# Editing a nanobody against archaeal ribonuclease P protein component 2

The target is archaeal ribonuclease P protein component 2: MKITKSKKATIPAAHRDKKRYVLFEVLNADLGEKDFYFGFWIELLSFFGSKGLAEINPKIVLYKNNKAIVKCKRGKEVELIAGTAFIEKIRNKKVIINPLLTSGTIKTIKEFAGFDTTKRVENEEKLVKETKSVNKK

The starting nanobody, numbered sequentially, is: QVKLQESGGGLVQPGGSLRLSCASSVPFNKLIFIGWYRQAPGKQRELVAGIINPRLTRYADSVKGRFTISRDDAKNTVFLQMNSLTTEDTAVYYCNAKRRRRSYVHSYWGQGTQVTVSS

Structure prediction before any mutation:
Amino acid sequence: MKITKSKKATIPAAHRDKKRYVLFEVLNADLGEKDFYFGFWIELLSFFGSKGLAEINPKIVLYKNNKAIVKCKRGKEVELIAGTAFIEKIRNKKVIINPLLTSGTIKTIKEFAGFDTTKRVENEEKLVKETKSVNKK
Amino acid sequence: QVKLQESGGGLVQPGGSLRLSCASSVPFNKLIFIGWYRQAPGKQRELVAGIINPRLTRYADSVKGRFTISRDDAKNTVFLQMNSLTTEDTAVYYCNAKRRRRSYVHSYWGQGTQVTVSS
């Protein structure tokens, strides 16, 4: 009986397969956490509407040092990134919301962003160099 | 790699018009975003207008009603029609494209084209 499927083993993998994380950086202004949370949500709601927002289901997981980790439904990270490209202001401050990385795990994002600082400085420098070489301008 | 080539900038009097072009080395269905930013002397780069997917466009508040973004899919070219220009529109205008490859999101910029609005 498959039923097996048993319940016992299914939950962690299914949960991980249903979400993705996107790292953004906020350029052009220093925003406090409350301003980012409020303004980012309002801008996304304005852009996507209630139905579109529910389909993407974005949640701000962490905001620190002008970097934001945003969770969304798997497969919707491109839509999330596209919508954030049109955000021009948060709380009346002009900003650019620049996407940097997507991942299935928040650990990878935190390591890249430097929220776990001891061993990640070296890795962050490598990734920045790769990003700069791609974006030569 | 996405290569972007802008053209169409120049000197124009206040009230005048210009049309900028940006040719992309890849078709637009390979991009998350294609659009225009600008940077005036001493200021930070700011969004002017952009397109997501063939039909969704957005404009900065300062240019709504005066600027129109459009594209020619067959030529992989995006345009910015700029009407009723004022001296506040003087800037280098940059074409920007965003593309996701694997985990990374890459931004590609053109070299910029100067727009100067002056009597």
């Amino acid at each position: 009986m498959k039923i097996t499927k048993s319940k016992k083993a299914t939950i962690p993998a299914a949960h991980r397969d249903k979400k993705r994380y996107v790292l953004f950086e906020v350029l052009n202004a220093d925003l406090g956490e409350k301003d980012f949370y409020f303004g980012f949500w309002i801008e996304l709601l304005s852009f996507f509407g209630s139905k579109g927002l529910a389909e993407i289901n974005p949640k701000i997981v962490l905001y620190k040092n002008n970097k934001a980790i945003v969770k969304c439904k798997r497969g919707k990270e491109v839509e999330l990134i596209a919508g954030t490209a049109f955000i021009e202001k948060i709380r009346n401050k002009k900003v650019i919301i620049n996407p940097l990385l997507t991942s299935g795990t928040i650990k990878t994002i935190k390591e890249f962003a430097g929220f776990d600082t001891t061993k990640r400085v070296e890795n962050e420098e490598k990734l920045v160099k790769e990003t700069k070489s791609v974006n030569k301008k | 790699q996405v290569k972007l080539q802008e053209s169409g900038g120049g000197l124009v009097q206040p009230g005048g018009s210009l049309r900028l072009s940006c040719a992309s080395s890849v078709p637009f269905n390979k991009l998350i975003f294609i659009g225009w930013y600008r940077q005036a002397p001493g200021k930070q780069r700011e969004l002017v207008a952009g397109i997501i997917n063939p039909r969704l466009t957005r404009y900065a508040d300062s240019v709504k009603g005066r600027f129109t973004i459009s594209r020619d899919d067959a030529k992989n070219t995006v345009f910015l029609q700029m009407n009723s220009l004022t001296t506040e529109d003087t800037a280098v205008y940059y074409c920007n494209a965003k593309r996701r490859r694997r985990s990374y999101v890459h931004s590609y910029w053109g070299q910029g084209t100067q727009v100067t609005v002056s009597s």

All structures and binding effects described here are computed rather than measured.

## I52E/S103L/Y104N

The binder's Ile52, in CDR2, packs against target Ala82 and Phe86. In CDR3, Ser103 hydrogen-bonds through the backbone with target Thr102, and Tyr104 rests on target Leu101. Together, the edits are predicted to hurt binding severely relative to the parent sequence, meaning the best design so far. No reliable complex emerges, perhaps because polar groups now face nonpolar surfaces.

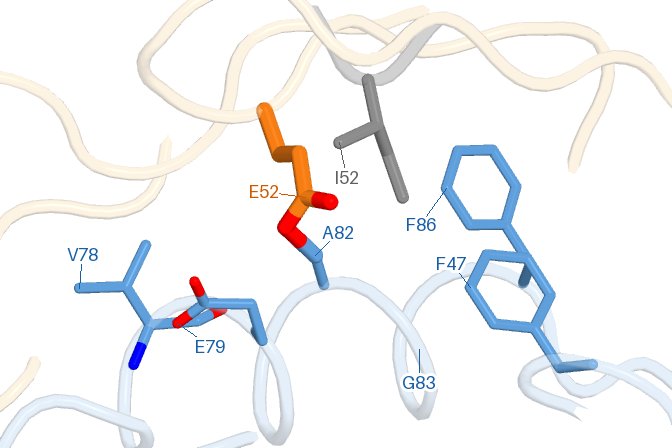
I52E near target Ala82 and Phe86, with the old side chain gray, the new one orange and target residues blue. Only one of the repeated predictions is pictured each time, with dashes for its possible hydrogen bonds; the discussion ignores those that don't recur across predictions.

## R58I/Y104F/Y108F

Binder Arg58, in CDR2, lies against target Phe47 and Phe86, and Tyr104 against target Leu101; Tyr108 has no consistent partner. With these edits, predicted binding appears greatly diminished. The pose is uncertain, and no single edit can be blamed.

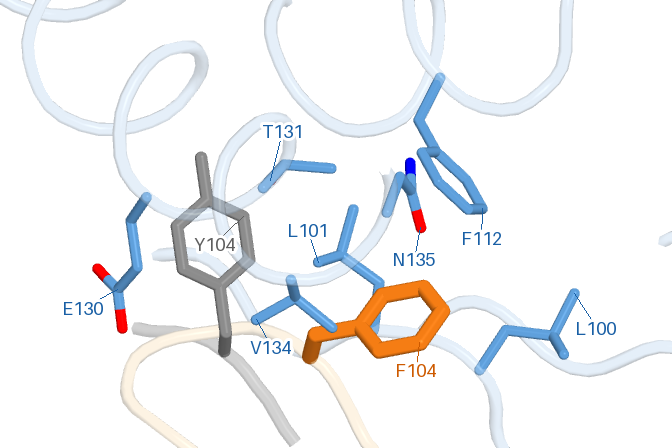
Y104F beside target Leu100, Leu101 and Phe112.

## L56F/R58T/S103K

Binder Leu56 and Arg58 share target Phe47, Arg58 also reaches target Phe86, and Ser103 pairs with target Thr102. Computationally, this binder compares very unfavorably with the parent sequence. Without a dependable pose, the cause remains open.

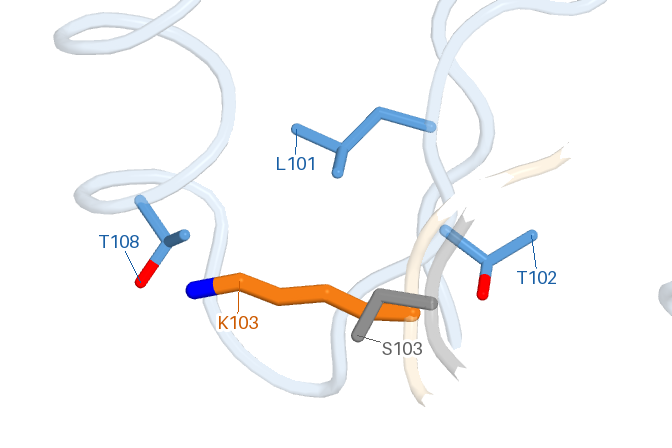
S103K beside target Leu101 and Thr102.

## Y104M

This edit replaces the binder ring resting on target Leu101 with a flexible chain. It is predicted neither to help nor to hurt binding. Met104 keeps that contact and reaches target Phe112, while binder Arg100 settles against target Thr102. An aromatic ring seems dispensable here, but the parent sequence is retained.

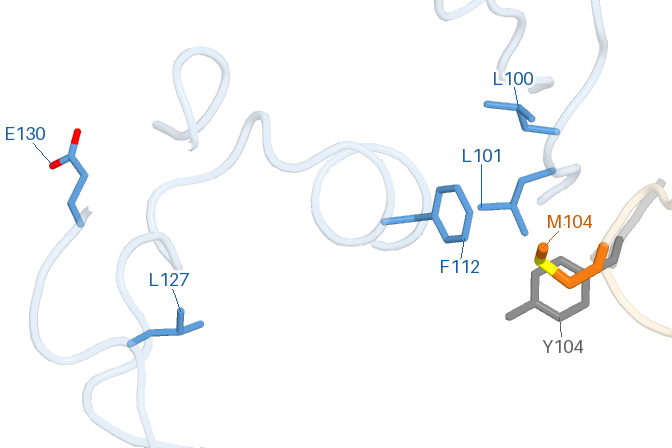
Y104M near target Leu101 and Phe112.

## F33S/G50E/S103D

Binder Phe33, in CDR1, covers target Ala85 and Phe86, Gly50 grazes that same phenylalanine, and Ser103 bonds to target Thr102. In the presence of these edits, modelled binding falls sharply. No credible pose results. A charge crowded against target Phe86 could be costly, although the edits are not separated.

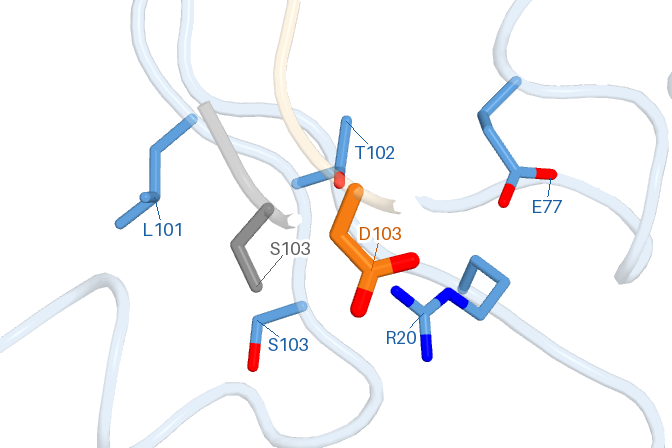
S103D, overlaid on the parent sequence's pose, near target Arg20, Glu77 and Thr102.

## R58Y/R100G/S107T

Binder Arg58 packs on target Phe47 and Phe86. Arg100, in CDR3, forms a salt bridge with target Glu77 despite the nearby positive charge of target Arg20, and Ser107 brushes target Asn98. The variant is computed to bind far less favorably than the parent sequence. Its placement is unresolved, but glycine cannot supply the salt bridge, which may contribute.

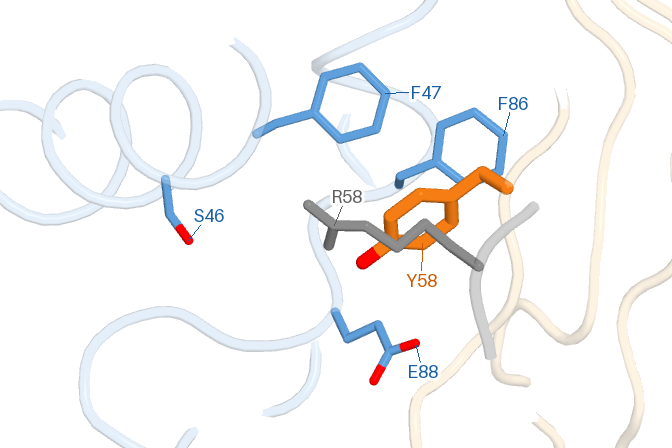
R58Y near target Phe47, Phe86 and Glu88.

## G50F/L56F/K98V

Binder Gly50 lies at the edge of target Phe86, Leu56 meets target Phe47, and Lys98, in CDR3, packs on target Pro99. Evaluation predicts that this combination badly hurts binding. The model cannot place the binder reliably; one possibility is that position 50 lacks room for a ring.

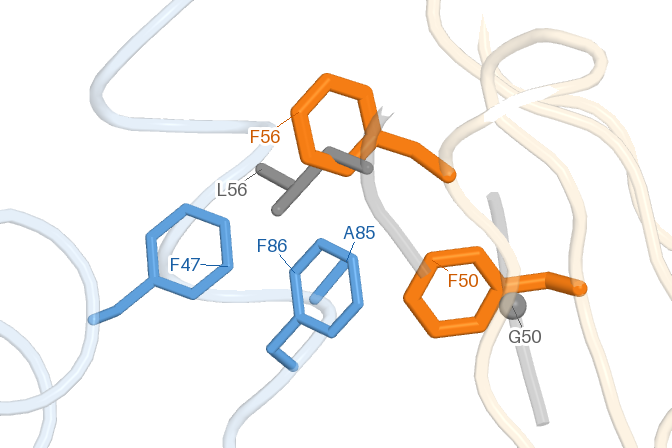
G50F and L56F near target Phe47, Ala85 and Phe86.

## I32V/R58Y/Y104L

Binder Ile32, in CDR1, sits against the target helix at Val78 and Ile81. Arg58 contacts target Phe47 and Phe86, and Tyr104 target Leu101. With all three replaced, predicted binding appears much weaker, and no trustworthy pose is found. Every variant lacking Arg58 has so far fared poorly, though always with other edits present.

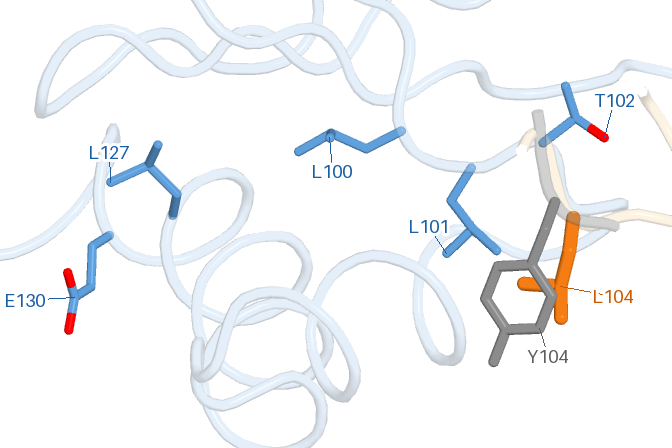
Y104L beside target Leu100, Leu101 and Thr102.

## L56W/K98L/S103D

Binder Leu56 touches target Phe47, Lys98 touches target Pro99, and Ser103 pairs with target Thr102. Computationally, this binder compares favorably with the parent sequence, which it replaces.

Trp56 and Leu98 keep their predecessors' partners. Asp103 preserves the backbone bonding, packs on target Thr102 and adds a salt bridge to target Arg20. Meanwhile, binder Arg58 leaves target Phe47, and binder Asp61 loses a backbone hydrogen bond to target Glu88. The new charge pair and a nonpolar residue against proline are plausible benefits, but neither is isolated. The earlier loss with F33S/G50E/S103D now points toward its other edits.

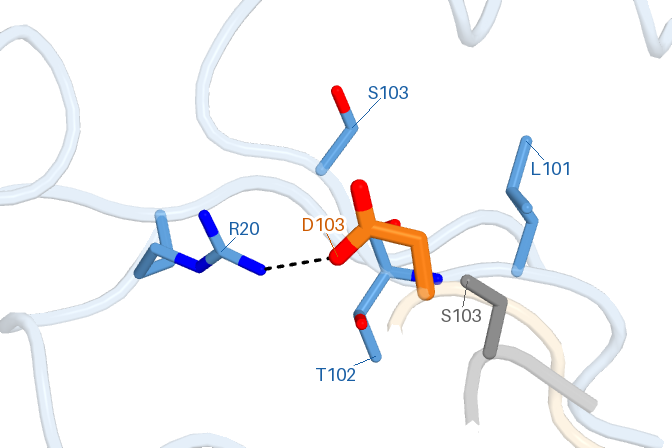
S103D near target Arg20 and Thr102.

## R58W

In the new parent sequence, binder Arg58 packs on target Phe86. Tryptophan here is predicted to hurt binding severely, leaving no well-defined complex. This single edit suggests that aromatic bulk cannot replace arginine, whose long chain and flat, charged tip can lie along a ring while remaining solvated.

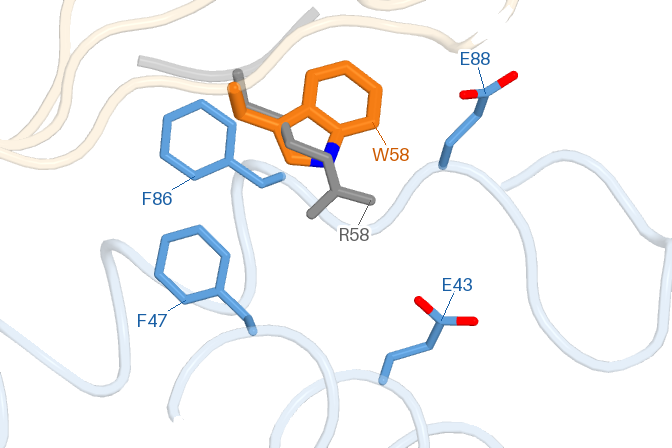
R58W near target Glu43, Phe47, Phe86 and Glu88.

## Y104S

Binder Tyr104 now rests on target Leu101 and Phe112. With serine in its place, modelled binding appears greatly diminished and the pose becomes uncertain. Since methionine was tolerated, the position probably needs enough length to cover this nonpolar patch.

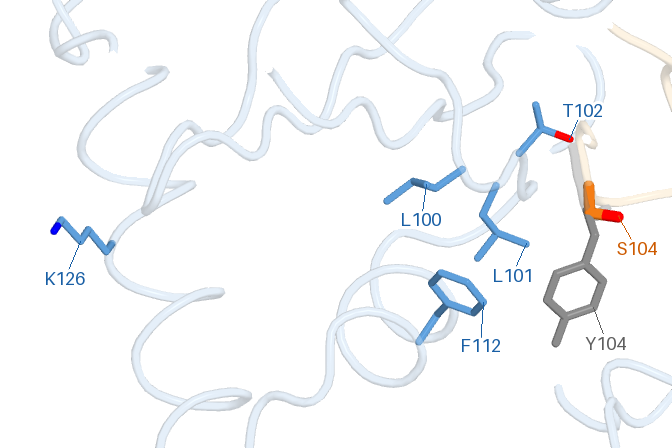
Y104S near target Leu101 and Phe112.

## R100Q

Binder Arg100 packs against and forms a salt bridge with target Glu77, hydrogen-bonds to target Thr102, and lies near target Arg20. The glutamine variant is computed to bind less favorably than the parent sequence. Gln100 keeps only the hydrogen bond, while binder Arg58 regains target Phe47. Attraction to the glutamate apparently outweighs repulsion from the target's arginine.

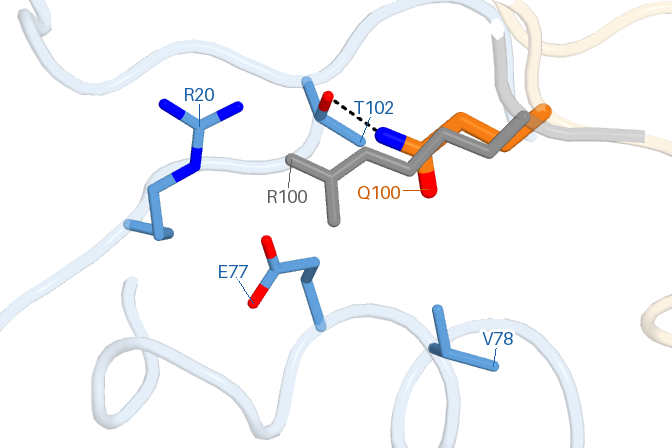
R100Q among target Arg20, Glu77 and Thr102.

## I51W

Binder Ile51, in CDR2, makes only glancing contact with target Phe86. The edit is predicted to hurt binding. Trp51 remains just as peripheral, and binder Arg58 and Asp61 recover their contacts with target Phe47 and Glu88, respectively. The interface contacts therefore do not explain the loss.

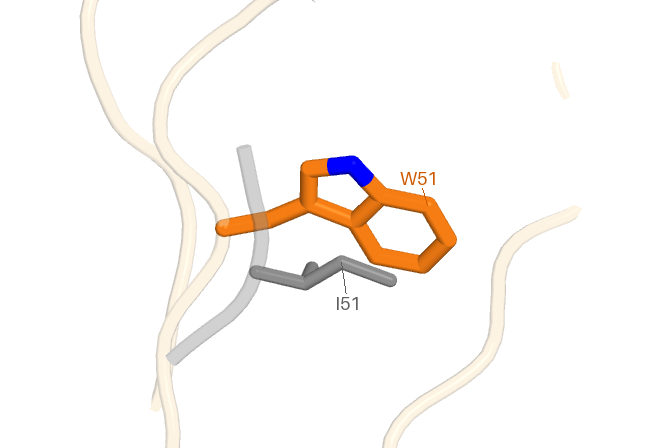
I51W, with no target residue close enough to be drawn.

## F33T

Binder Phe33 lies across target Ala85 and Phe86. In the presence of threonine, predicted binding appears greatly enhanced, and this variant becomes the parent sequence.

Thr33 packs on target Ala82 and Phe86. Binder Arg58 returns to target Phe47, and Asp61 again bonds to target Glu88. Those contacts also returned with I51W, so they cannot alone account for the gain. A compact, branched side chain probably fits this helix face better than a projecting ring.

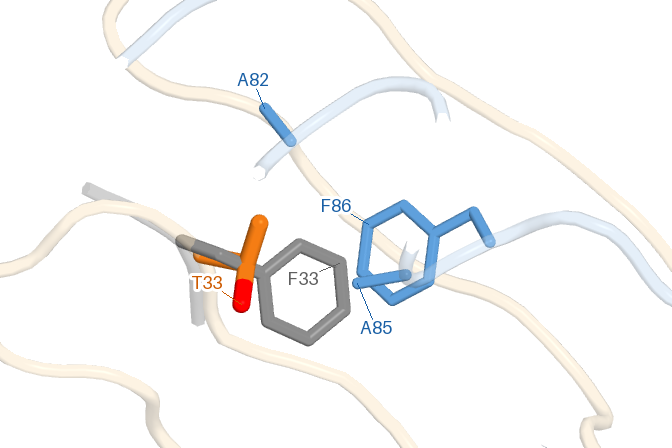
F33T against target Ala82, Ala85 and Phe86.

## R58S/R100H/R101Y

Binder Arg58 now forms a salt bridge with target Glu43 and packs on target Phe47 and Phe86. Arg100 engages target Glu77 and Thr102, while Arg101 skims target Val134. Computationally, the edited binder compares unfavorably with the parent sequence.

Ser58 retains only target Phe86, His100 only target Thr102, and Tyr101 has no stable partner. The lost salt bridges are a likely cause, consistent with R100Q.

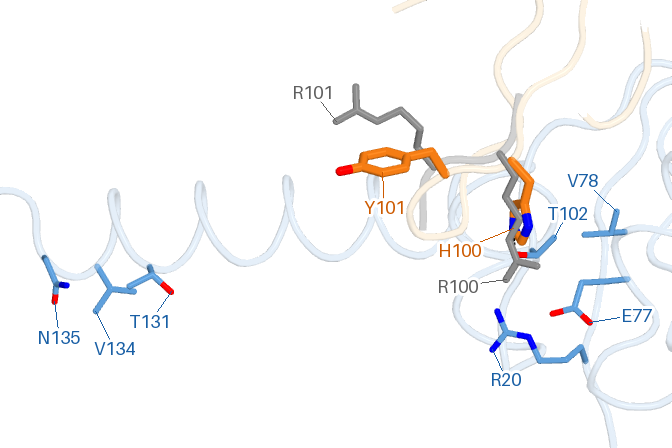
R100H and R101Y near target Arg20, Glu77, Thr102 and Val134.

## I34M/W56I/Y104R

Binder Ile34, in CDR1, grazes target Phe86, Trp56 packs on target Phe47, and Tyr104 contacts target Leu101, Phe112 and Leu127. Evaluation predicts that these edits help binding, and all are carried forward.

Met34 stays marginal, Ile56 keeps target Phe47, and Arg104 covers target Leu101 and Phe112, presumably using its long stem as methionine did. The contact with target Leu127 disappears, as does the salt bridge from binder Arg58 to target Glu43. The contacts do not explain the improvement, and no edit can take individual credit.

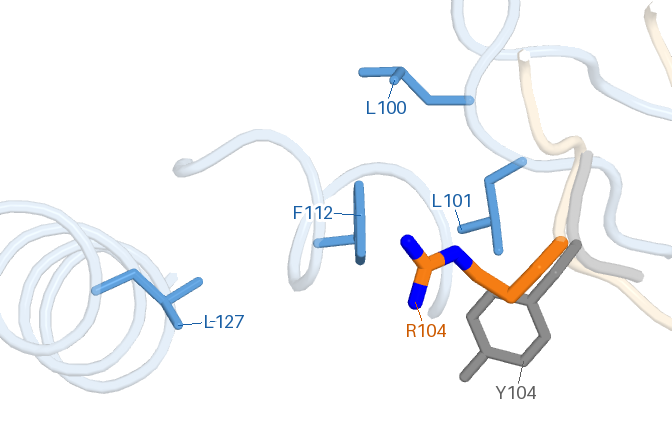
Y104R near target Leu101, Phe112 and Leu127.

## F28I/T33Y/R58K

Binder Phe28, in CDR1, has no regular target contact. Thr33 meets target Ala82 and Phe86, and Arg58 meets target Phe47 and Phe86. With these edits, modelled binding appears diminished.

Ile28 remains disengaged, and Tyr33 reverts to the partners of the original phenylalanine, target Ala85 and Phe86. Lys58 packs on target Phe86 and bonds to its backbone, but misses target Phe47. Elsewhere, binder Glu46 and Ile56 gain packing on target Lys94 and Phe86, respectively, while Ile52 loses target Phe47 and Asp103 loses a backbone hydrogen bond to target Thr102. Restoring a ring at position 33 plausibly undoes the benefit of F33T, though R58K may contribute.

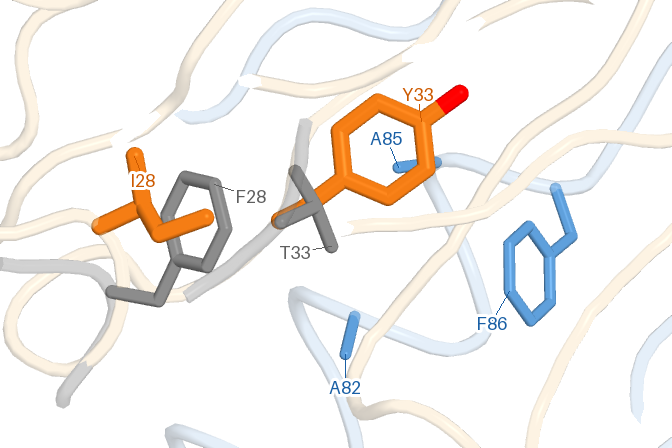
T33Y and F28I, shown with target Ala82, Ala85 and Phe86.

## The resulting design

The best design carries F33T/I34M/L56I/K98L/S103D/Y104R relative to the start, and is predicted to bind far better, with a confidently modelled interface.

Its sequence is: QVKLQESGGGLVQPGGSLRLSCASSVPFNKLITMGWYRQAPGKQRELVAGIINPRITRYADSVKGRFTISRDDAKNTVFLQMNSLTTEDTAVYYCNALRRRRDRVHSYWGQGTQVTVSS

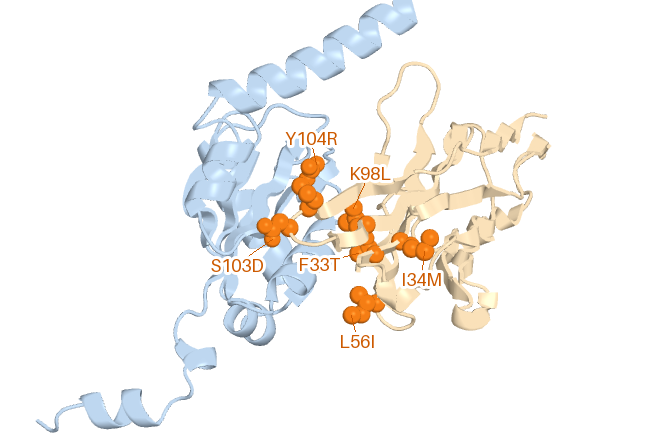
The final complex, with the target pale blue, the binder pale orange and side chains that differ from the start as orange spheres.

## What the predictions favor

Against the target surface formed by Phe47, Val78, Ile81, Ala82 and Phe86, the predictions favor close, largely nonpolar packing from binder Ile32, Thr33, Ile52 and Ile56. The clearest preference is for compact threonine over a ring at position 33. Arg58 is best retained, since every variant replacing it fared worse, although only tryptophan was tested alone.

Along the target strand from Pro99 to Thr102, the favored CDR3 packs Leu98 on the proline and pairs the backbones of Asp103 and Val105 with target Thr102 and Leu100. Its charges are complementary, with Arg100 facing target Glu77 and Asp103 facing target Arg20, though the aspartate's benefit was never isolated. Position 104 appears to need a long side chain, such as tyrosine, methionine or arginine, over target Leu101 and Phe112.

Binder framework residues Tyr37, Gln44 to Leu47 and Asp61 complete the interface with target Asn28, Phe86, Glu88, Lys89, Lys94 and Ile96, but were never varied. The predictions argue against neutralizing binder position 100, shortening 104 to serine, or placing tryptophan at 51 or 58. More tentatively, they disfavor charge or bulk at 50 and charge at 52.